Mutational analysis of a minibinder designed against a Thermocladium DUF3194 protein

The target is a DUF3194 domain-containing protein from Thermocladium. Its site consists of a beta-strand edge, an adjacent helical face and nearby loops. Every structure and outcome here is a computed prediction, with no measured affinity to support it.

Target sequence: MVPLGQERPPAEAELSRIIEIASKATADFIVSKVPRDFLEGFNVNIEVMDPQSLLISVDVDVEVTDGDAKSLADEASQYCLNILDSLISMHLRGQLDGRSDSEIIGSIQEESRGSGGSSPKP

Starting 65-residue minibinder: GRAKYIYPAGLPPIKVPGKPYESDDAMLRDIYELALEQYANSPEDIARFKVYFARLKARFEARRQ

Backbone model:
């Protein structure tokens, strides 16, 4: 065993964590958008097509009894892509370590609303 | 209903058809064509995408053995 002291986790393991976080968040998003009686099923598939260059495929399939399933699937896909982009950025800045998946997702959602600035008050 | 995207990190995602392709070659051709449309106004993004595409194509060809 040759410890390097400050060796970062392997990119593969952190990439798997990123994929799992994004997949769970996307599933929760879909469930939150449709009444439970209308959601027949869904599948969220995130595939790393090339880990060296981070070429990723996002494939969302949603089946509903009522409503626009294709529009929901597209909305969920875009949500997933935004989450992935944020997670990859956080990884590159070393901001995933020591934080729970829930804390990470919460911070991404706050940033997507835009940080509170000097917005005018009504 | 189905939605599918190819995301080369650092570039805007490319929306692709959700239906299965008839072959890997058909998929690769469609991805390339859609990417050229997506990145038409950015020669830098096209150049970066072509690097991603060459790697993707090589991985698919390696799987065919």
């Amino acid at each position: 065993m040759v410890p390097l002291g400050q060796e970062r986790p392997p990119a593969e393991a952190e990439l798997s964590r990123i994929i799992e976080i994004a997949s769970k968040a996307t599933a929760d998003f879909i469930v939150s958008k449709v009444p439970r009686d209308f959601l027949e099923g869904f599948n969220v598939n995130i595939e790393v097509m090339d880990p060296q260059s981070l070429l990723i495929s996002v494939d969302v399939d949603v089946e509903v009894t009522d409503g626009d399933a294709k529009s929901l699937a597209d909305e969920a896909s875009q949500y997933c892509l935004n989450i992935l982009d944020s997670l990859i950025s956080m990884h590159l800045r070393g901001q995933l370590d020591g934080r729970s998946d829930s804390e990470i997702i919460g911070s991404i959602q706050e940033e997507s609303r835009g940080s509170g600035g000097s917005s005018p008050k009504p | 209903g189905r939605a599918k995207y190819i995301y080369p990190a650092g570039l805007p995602p490319i929306k692709v058809p959700g239906k299965p392709y008839e072959s890997d070659d058909a998929m690769l051709r469609d991805i390339y064509e859609l990417a050229l449309e997506q990145y038409a106004n950015s020669p830098e993004d096209i150049a970066r995408f072509k690097v991603y595409f060459a790697r993707l194509k090589a991985r698919f060809e390696a799987r065919r053995q």

In the starting design, the binder's first strand pairs with the target's, with binder G1, A3, Y5 and Y7 forming backbone hydrogen bonds to target V62, V60, V58 and I56. The binder's second helix lies against the target stretch from M49 to L55. Each round mutates the reference, the best design so far, and is compared with it. Residues below belong to the binder unless labelled as the target's.

Round 1 combines R to S at position 2, Y to S at position 5, Y to F at position 7 and R to K at position 59. R2 and R59 form salt bridges with target D59 and D50, respectively. Both tyrosines rest on target L81, with Y5 hydrogen bonding to target D74 and Q78, and Y7 to target D85. The variant is a far poorer predicted binder and is discarded. It cannot be placed reliably on the target. Losing several polar interactions is a plausible cause, but no single mutation can be blamed.

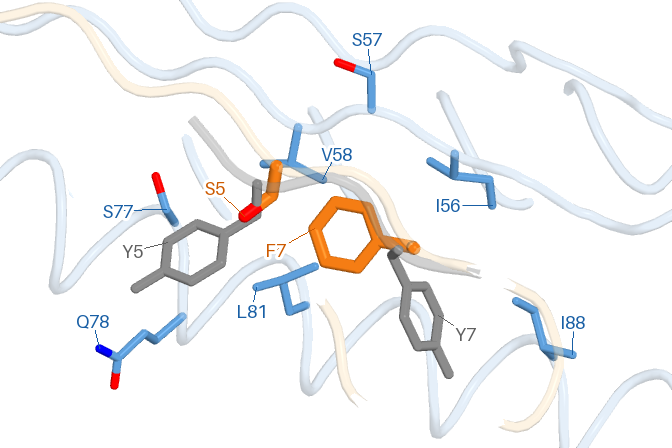
Y to F at position 7 and Y to S at position 5 are overlaid on the earlier pose, with old side chains gray, new ones orange, and target I56, S57, V58, S77, Q78, L81 and I88 blue. Throughout, dashed lines are the polar contacts of just the one model drawn; the text counts only contacts that most of the models share.

Round 2 changes N to D at position 41, a loop residue with no stable target contact. The mutation is predicted to be neutral, and the reference stands. The aspartate also makes no lasting contact, which probably explains why the added charge matters little.

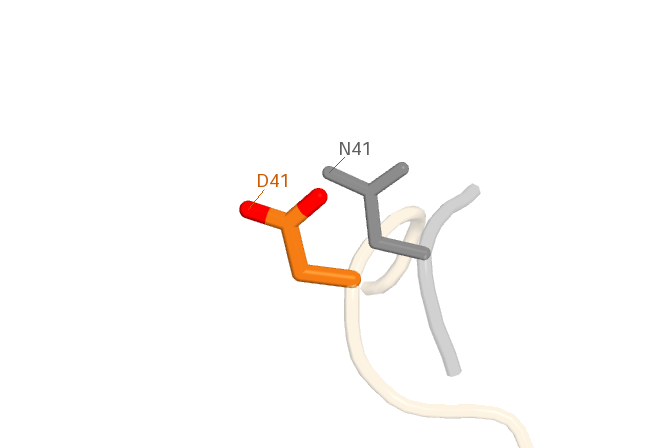
N to D at position 41 is shown, with no target residue near enough to draw.

Round 3 changes Y to W at position 21, another loop residue without a stable contact. The variant strongly outperforms the start in silico and becomes the reference. W21 only grazes target M49. Elsewhere, Y5, I6 and Y7 gain packing against target D74, L55 and I56, respectively, while P8 loosens from target L55 and R55 loses its polar links to target D50 and Q52. The larger ring may help seat the strand, since its own contact seems too slight to explain the gain.

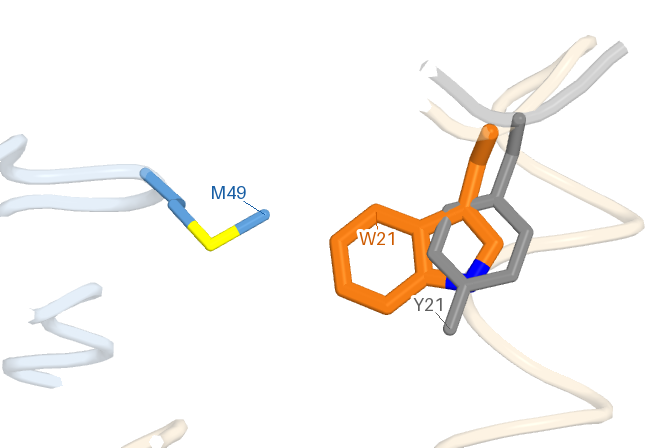
Y to W at position 21 appears beside target M49, with the old binder overlaid on the new pose.

Round 4 changes A to S at position 3, where alanine pairs with the backbone of target V60 and sits against target A73 and D74. The score is essentially unchanged, and alanine stays. Serine keeps these contacts and adds hydrogen bonds to target D74 and S77, while R2 loses its packing with target D61. The new bonds may only repay the cost of removing water from the hydroxyl.

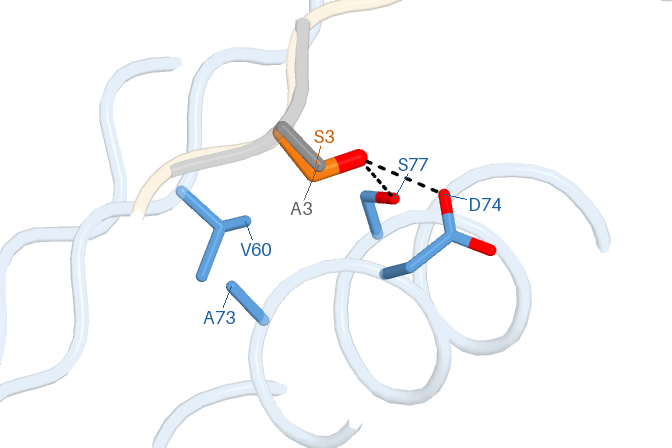
A to S at position 3 is shown with target V60, A73, D74 and S77.

Round 5 changes A to F at position 9, just past the strand, where alanine touches target L54 and hydrogen bonds to its backbone. The predicted effect is positive, and the mutation is carried forward. Phenylalanine preserves both interactions and also reaches target D85, I88 and L92. Its ring probably covers a hydrophobic patch that a methyl group leaves exposed.

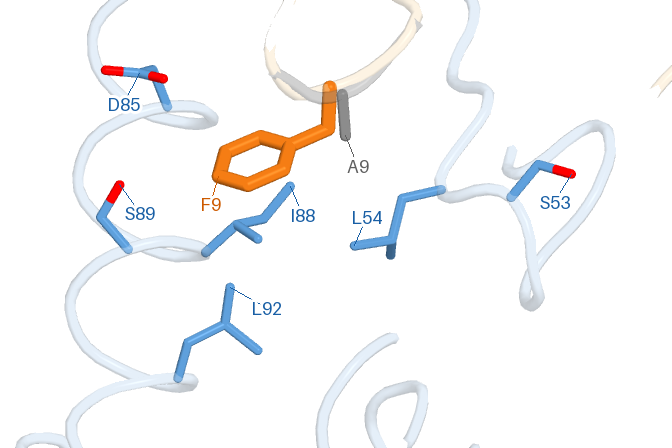
A to F at position 9 is shown among target S53, L54, D85, I88, S89 and L92.

Round 6 changes Y to D at position 7. The tyrosine pairs with target I56, lies against target L81 and hydrogen bonds to target D85. The mutation is predicted to be strongly deleterious and is rejected. D7 contacts target L54 instead, and the strand slips by two residues, so that G1 pairs with target V60 and A3 with target V58. A short carboxylate likely suits neither the nonpolar surface nor the nearby charge of target D85.

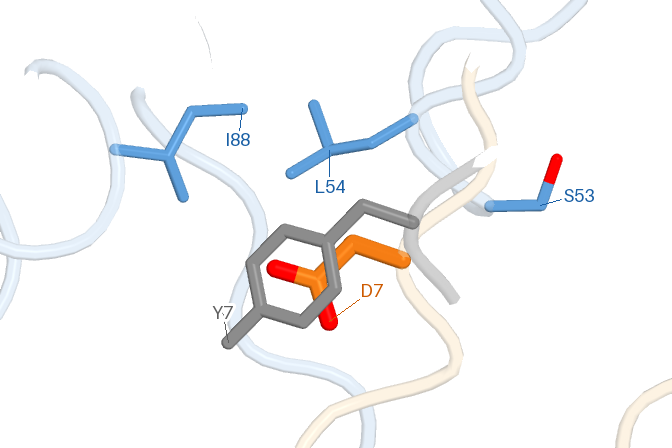
Y to D at position 7 appears with target S53, L54 and I88, with the old binder overlaid on the new pose.

Round 7 changes K to R at position 57, a second-helix residue that does not steadily engage the target. The variant ties with the reference in silico and is not adopted. Arginine keeps the charge and likewise finds no partner, consistent with a position outside the interface.

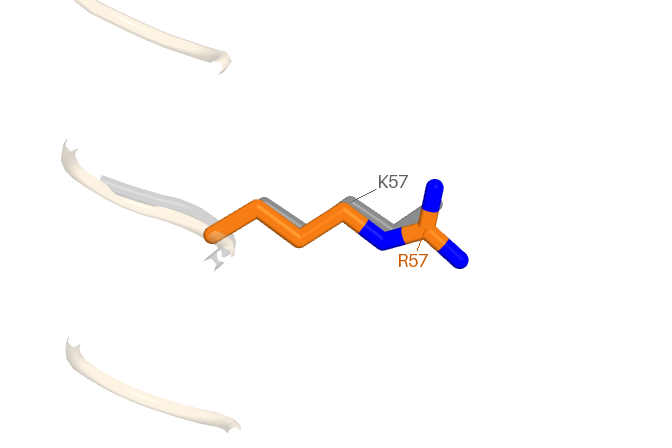
K to R at position 57 is shown, with no target residue within drawing range.

Round 8 combines P to A at position 8, L to G at position 11, D to N at position 45 and K to R at position 57. P8 lightly brushes target L54 and L55, and the others make no persistent contact. The combination is a better predicted binder, and all four mutations enter the reference. The new residues engage the target no more than the old ones. However, Y7 now reaches target I88, R59 hydrogen bonds to target S53, and F60 replaces R59 in packing against target D50, while F9 leaves target D85. Altered backbone flexibility around positions 8 and 11 could allow this adjustment, but only the position 57 mutation has been tested alone, without effect.

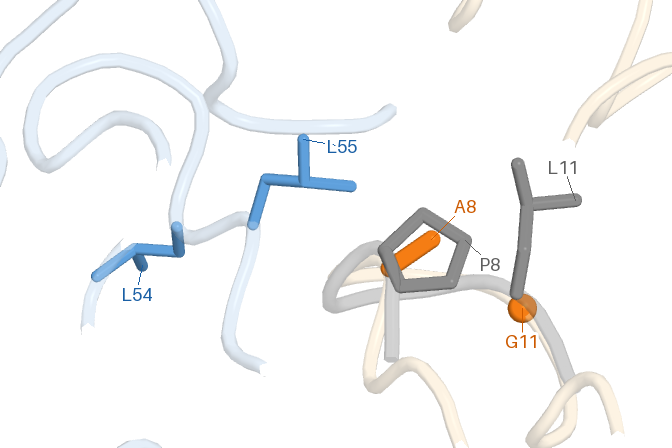
P to A at position 8 and L to G at position 11 are shown with target L54 and L55.

Round 9 changes R to E at position 59, where arginine forms a salt bridge with target D50, touches target Q52 and hydrogen bonds to target S53. The variant is inferior by the score, so arginine remains. Glutamate retains only the contact with target Q52. Despite some new packing elsewhere, I6 loses target M49 and L55, and F9 loses its backbone hydrogen bond. Charge reversal near target D50 is the likely cause.

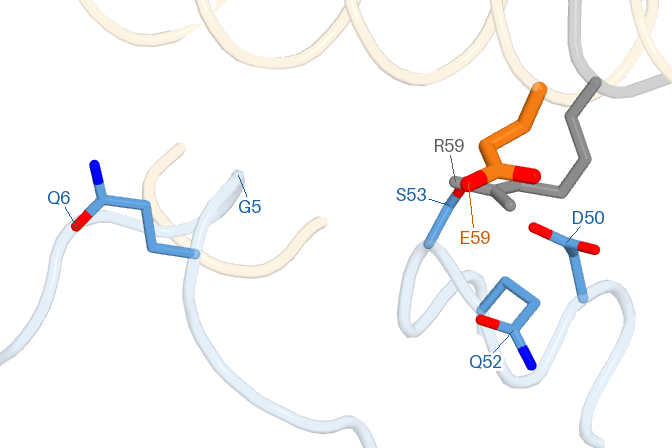
R to E at position 59 is shown with target G5, Q6, D50, Q52 and S53.

Round 10 combines A to M at position 3, Y to L at position 7, R to L at position 48 and L to Q at position 56. A3 sits against target A73 and D74, and Y7 spans target I56, L81, D85 and I88. R48 touches target M1, and L56 meets target D50 and L55. The variant underperforms by a wide margin in silico and is dropped. M3 adds contact with target K70, but L7 keeps only its backbone pairing, L48 disengages, and Q56 moves to target S53. Lost packing at positions 7 and 56 may contribute, although the effects cannot be separated.

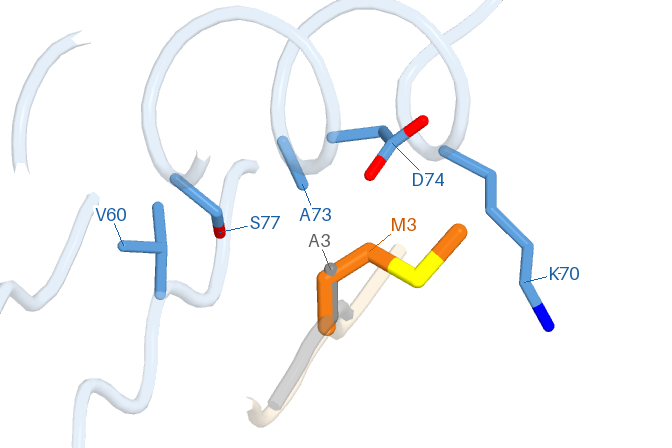
A to M at position 3 is shown with target V60, K70, A73, D74 and S77.

Round 11 changes R to K at position 55, a second-helix residue that now only skims target P3. The predicted effect is negligible, and the reference is retained. Lysine has no stable contact, which suggests that this position contributes little in the current pose.

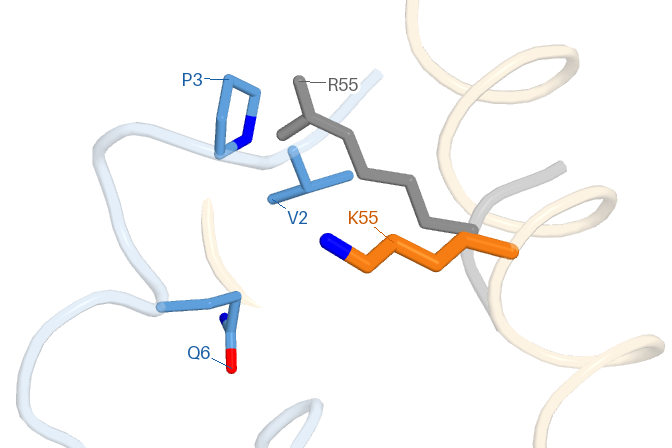
R to K at position 55 is shown with target V2, P3 and Q6.

Round 12 changes K to N at position 4, a strand residue lying against target D59. The variant is a comparable predicted binder and is not kept. Asparagine holds that contact and hydrogen bonds to target S57 and the backbone of target V58, while R2 loses target D61. The added bonds may be offset by the removal of a positive charge beside an acidic surface.

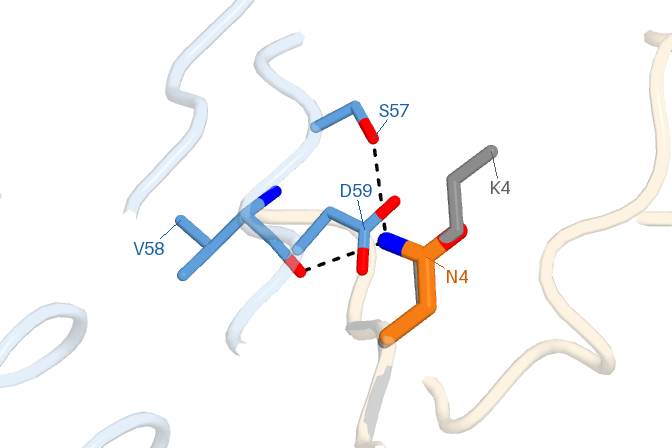
K to N at position 4 is shown with target S57, V58 and D59.

Round 13 combines G to N at position 1, R to A at position 2, L to H at position 56 and R to Q at position 59. G1 pairs with target V62, L56 contacts target D50 and L55, and R2 and R59 form salt bridges with target D59 and D50. The predicted effect is strongly negative, and none is retained. N1 adds contact with target A69, but both salt bridges disappear, H56 turns to target S53, and F60 loses target D50. Weaker charge pairing and helix packing probably contribute, in unknown proportions.

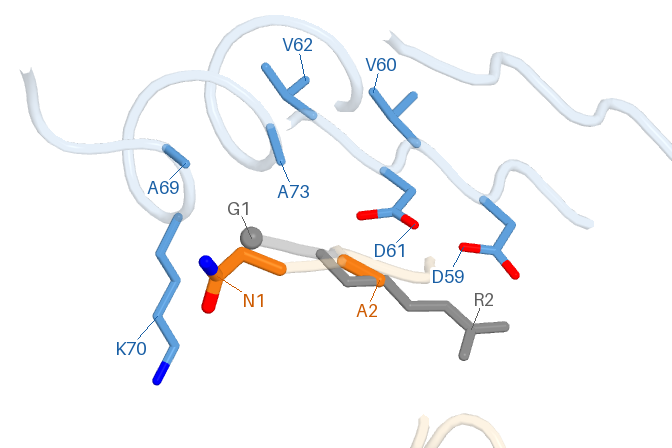
G to N at position 1 and R to A at position 2 are shown with target D59 through V62, A69, K70 and A73.

Round 14 changes P to V at position 13, a loop residue resting on target L81. By the score the variant is far inferior, and proline stays. Valine still touches target L81, and L56 loses its contact with target D50. These contacts do not explain so large an effect; the proline ring may be needed to hold the loop's shape.

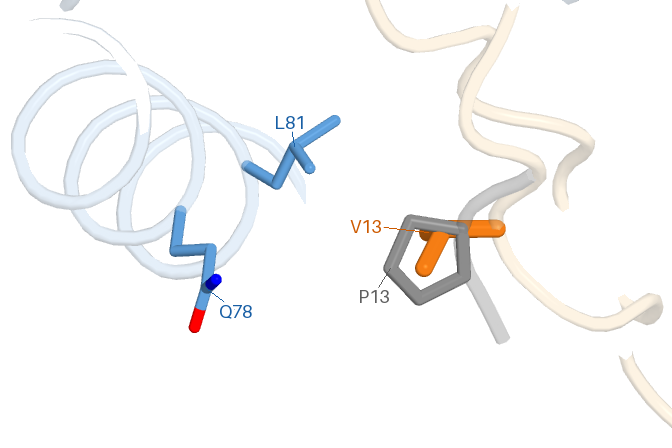
P to V at position 13 is shown with target Q78 and L81.

Round 15 combines I to M at position 6, F to S at position 9, L to N at position 56 and R to N at position 59. I6 contacts target M49, L55 and S57, and F9 covers target L4, L54, I88 and L92. L56 meets target D50 and L55, beside the salt bridge from R59 to target D50. This is a much poorer predicted binder and is set aside. M6 preserves its packing, but S9 touches only target L54 and loses the backbone bond. N56 shifts to target S53, and N59 offers a hydrogen bond in place of the salt bridge. Reduced hydrophobic coverage and charge pairing are plausible joint causes.

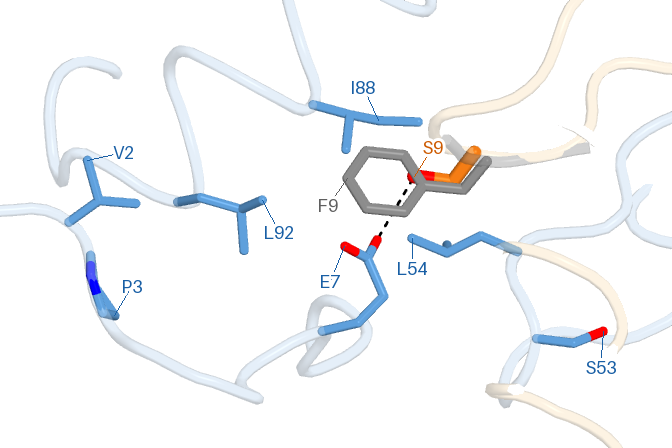
F to S at position 9 is shown with target residues including S53, L54, I88 and L92.

Round 16 changes A to F at position 8, at the end of the strand, where alanine makes marginal contact with target L54 and L55. The mutation is predicted to be deleterious and is not adopted. The ring settles against target L55, but neighbouring F9 loses its backbone hydrogen bond to target L54. Accommodating the bulk may distort the end of the strand pairing.

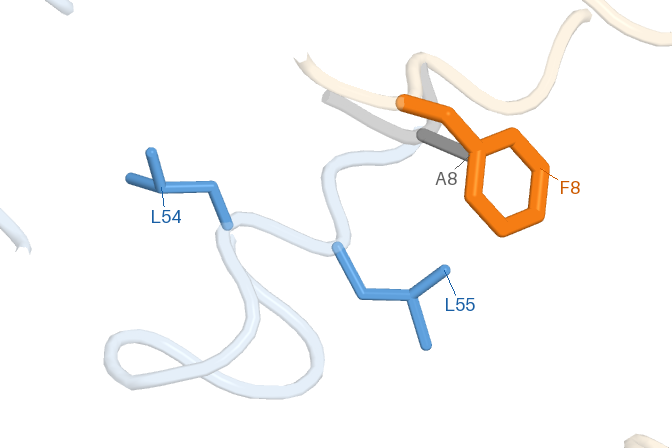
A to F at position 8 is shown with target L54 and L55.

Round 17 changes F to Y at position 60, a second-helix residue lying against target D50. The two designs perform alike in silico, so phenylalanine remains. Tyrosine keeps the contact and adds a hydrogen bond to the backbone of target M49, suggesting that the shared ring matters more than the hydroxyl.

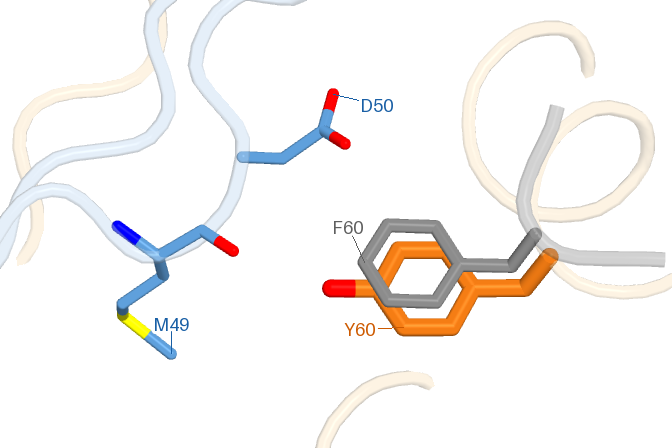
F to Y at position 60 is shown with target M49 and D50.

Round 18 changes K to R at position 4, where lysine contacts target D59. The mutation is predicted to be neutral and leaves the reference in place. Arginine maintains the contact and hydrogen bonds to target S57. As with asparagine, extra polar bonding here may gain little over bonding to water.

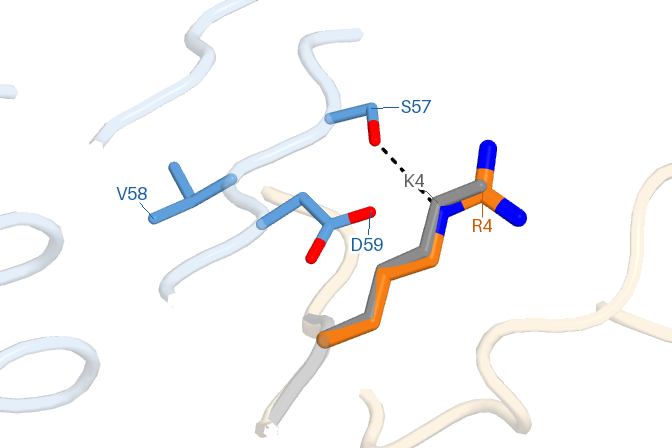
K to R at position 4 is shown with target S57, V58 and D59.

The best design is the reference from round 8, a far better predicted binder than the start, with a confidently modelled interface. It carries Y to W at position 21 and A to F at position 9, together with the jointly introduced A8, G11, N45 and R57.

Final sequence: GRAKYIYAFGGPPIKVPGKPWESDDAMLRDIYELALEQYANSPENIARFKVYFARLRARFEARRQ

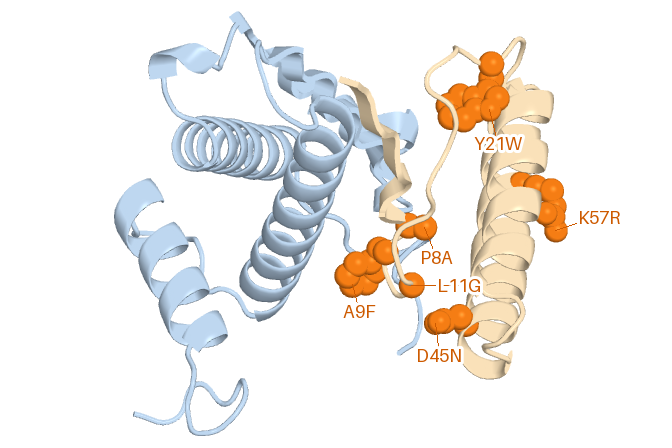
The final complex is shown with the target pale blue, the binder pale orange and side chains that differ from the start as orange spheres.

The predictions favor a binder strand paired in register with the target from L54 to V62, with aromatic side chains covering the adjacent helix. Y5 and Y7 combine packing against target L81 with hydrogen bonds to acidic neighbours, and F9 covers target L54, I88 and L92. Tryptophan is preferred to tyrosine at position 21, near target M49, and proline to valine at position 13. On the second helix, the predictions favor a positive R59 facing target D50. They also appear to favor a nonpolar L56 against target L55 and a positive R2 beside target D59, although these residues, like Y5, are varied only in combinations. They disfavor acidic residues at positions 7 and 59 and a bulky ring at position 8, and they show no clear return from added hydrogen bonds at positions 3, 4 and 60.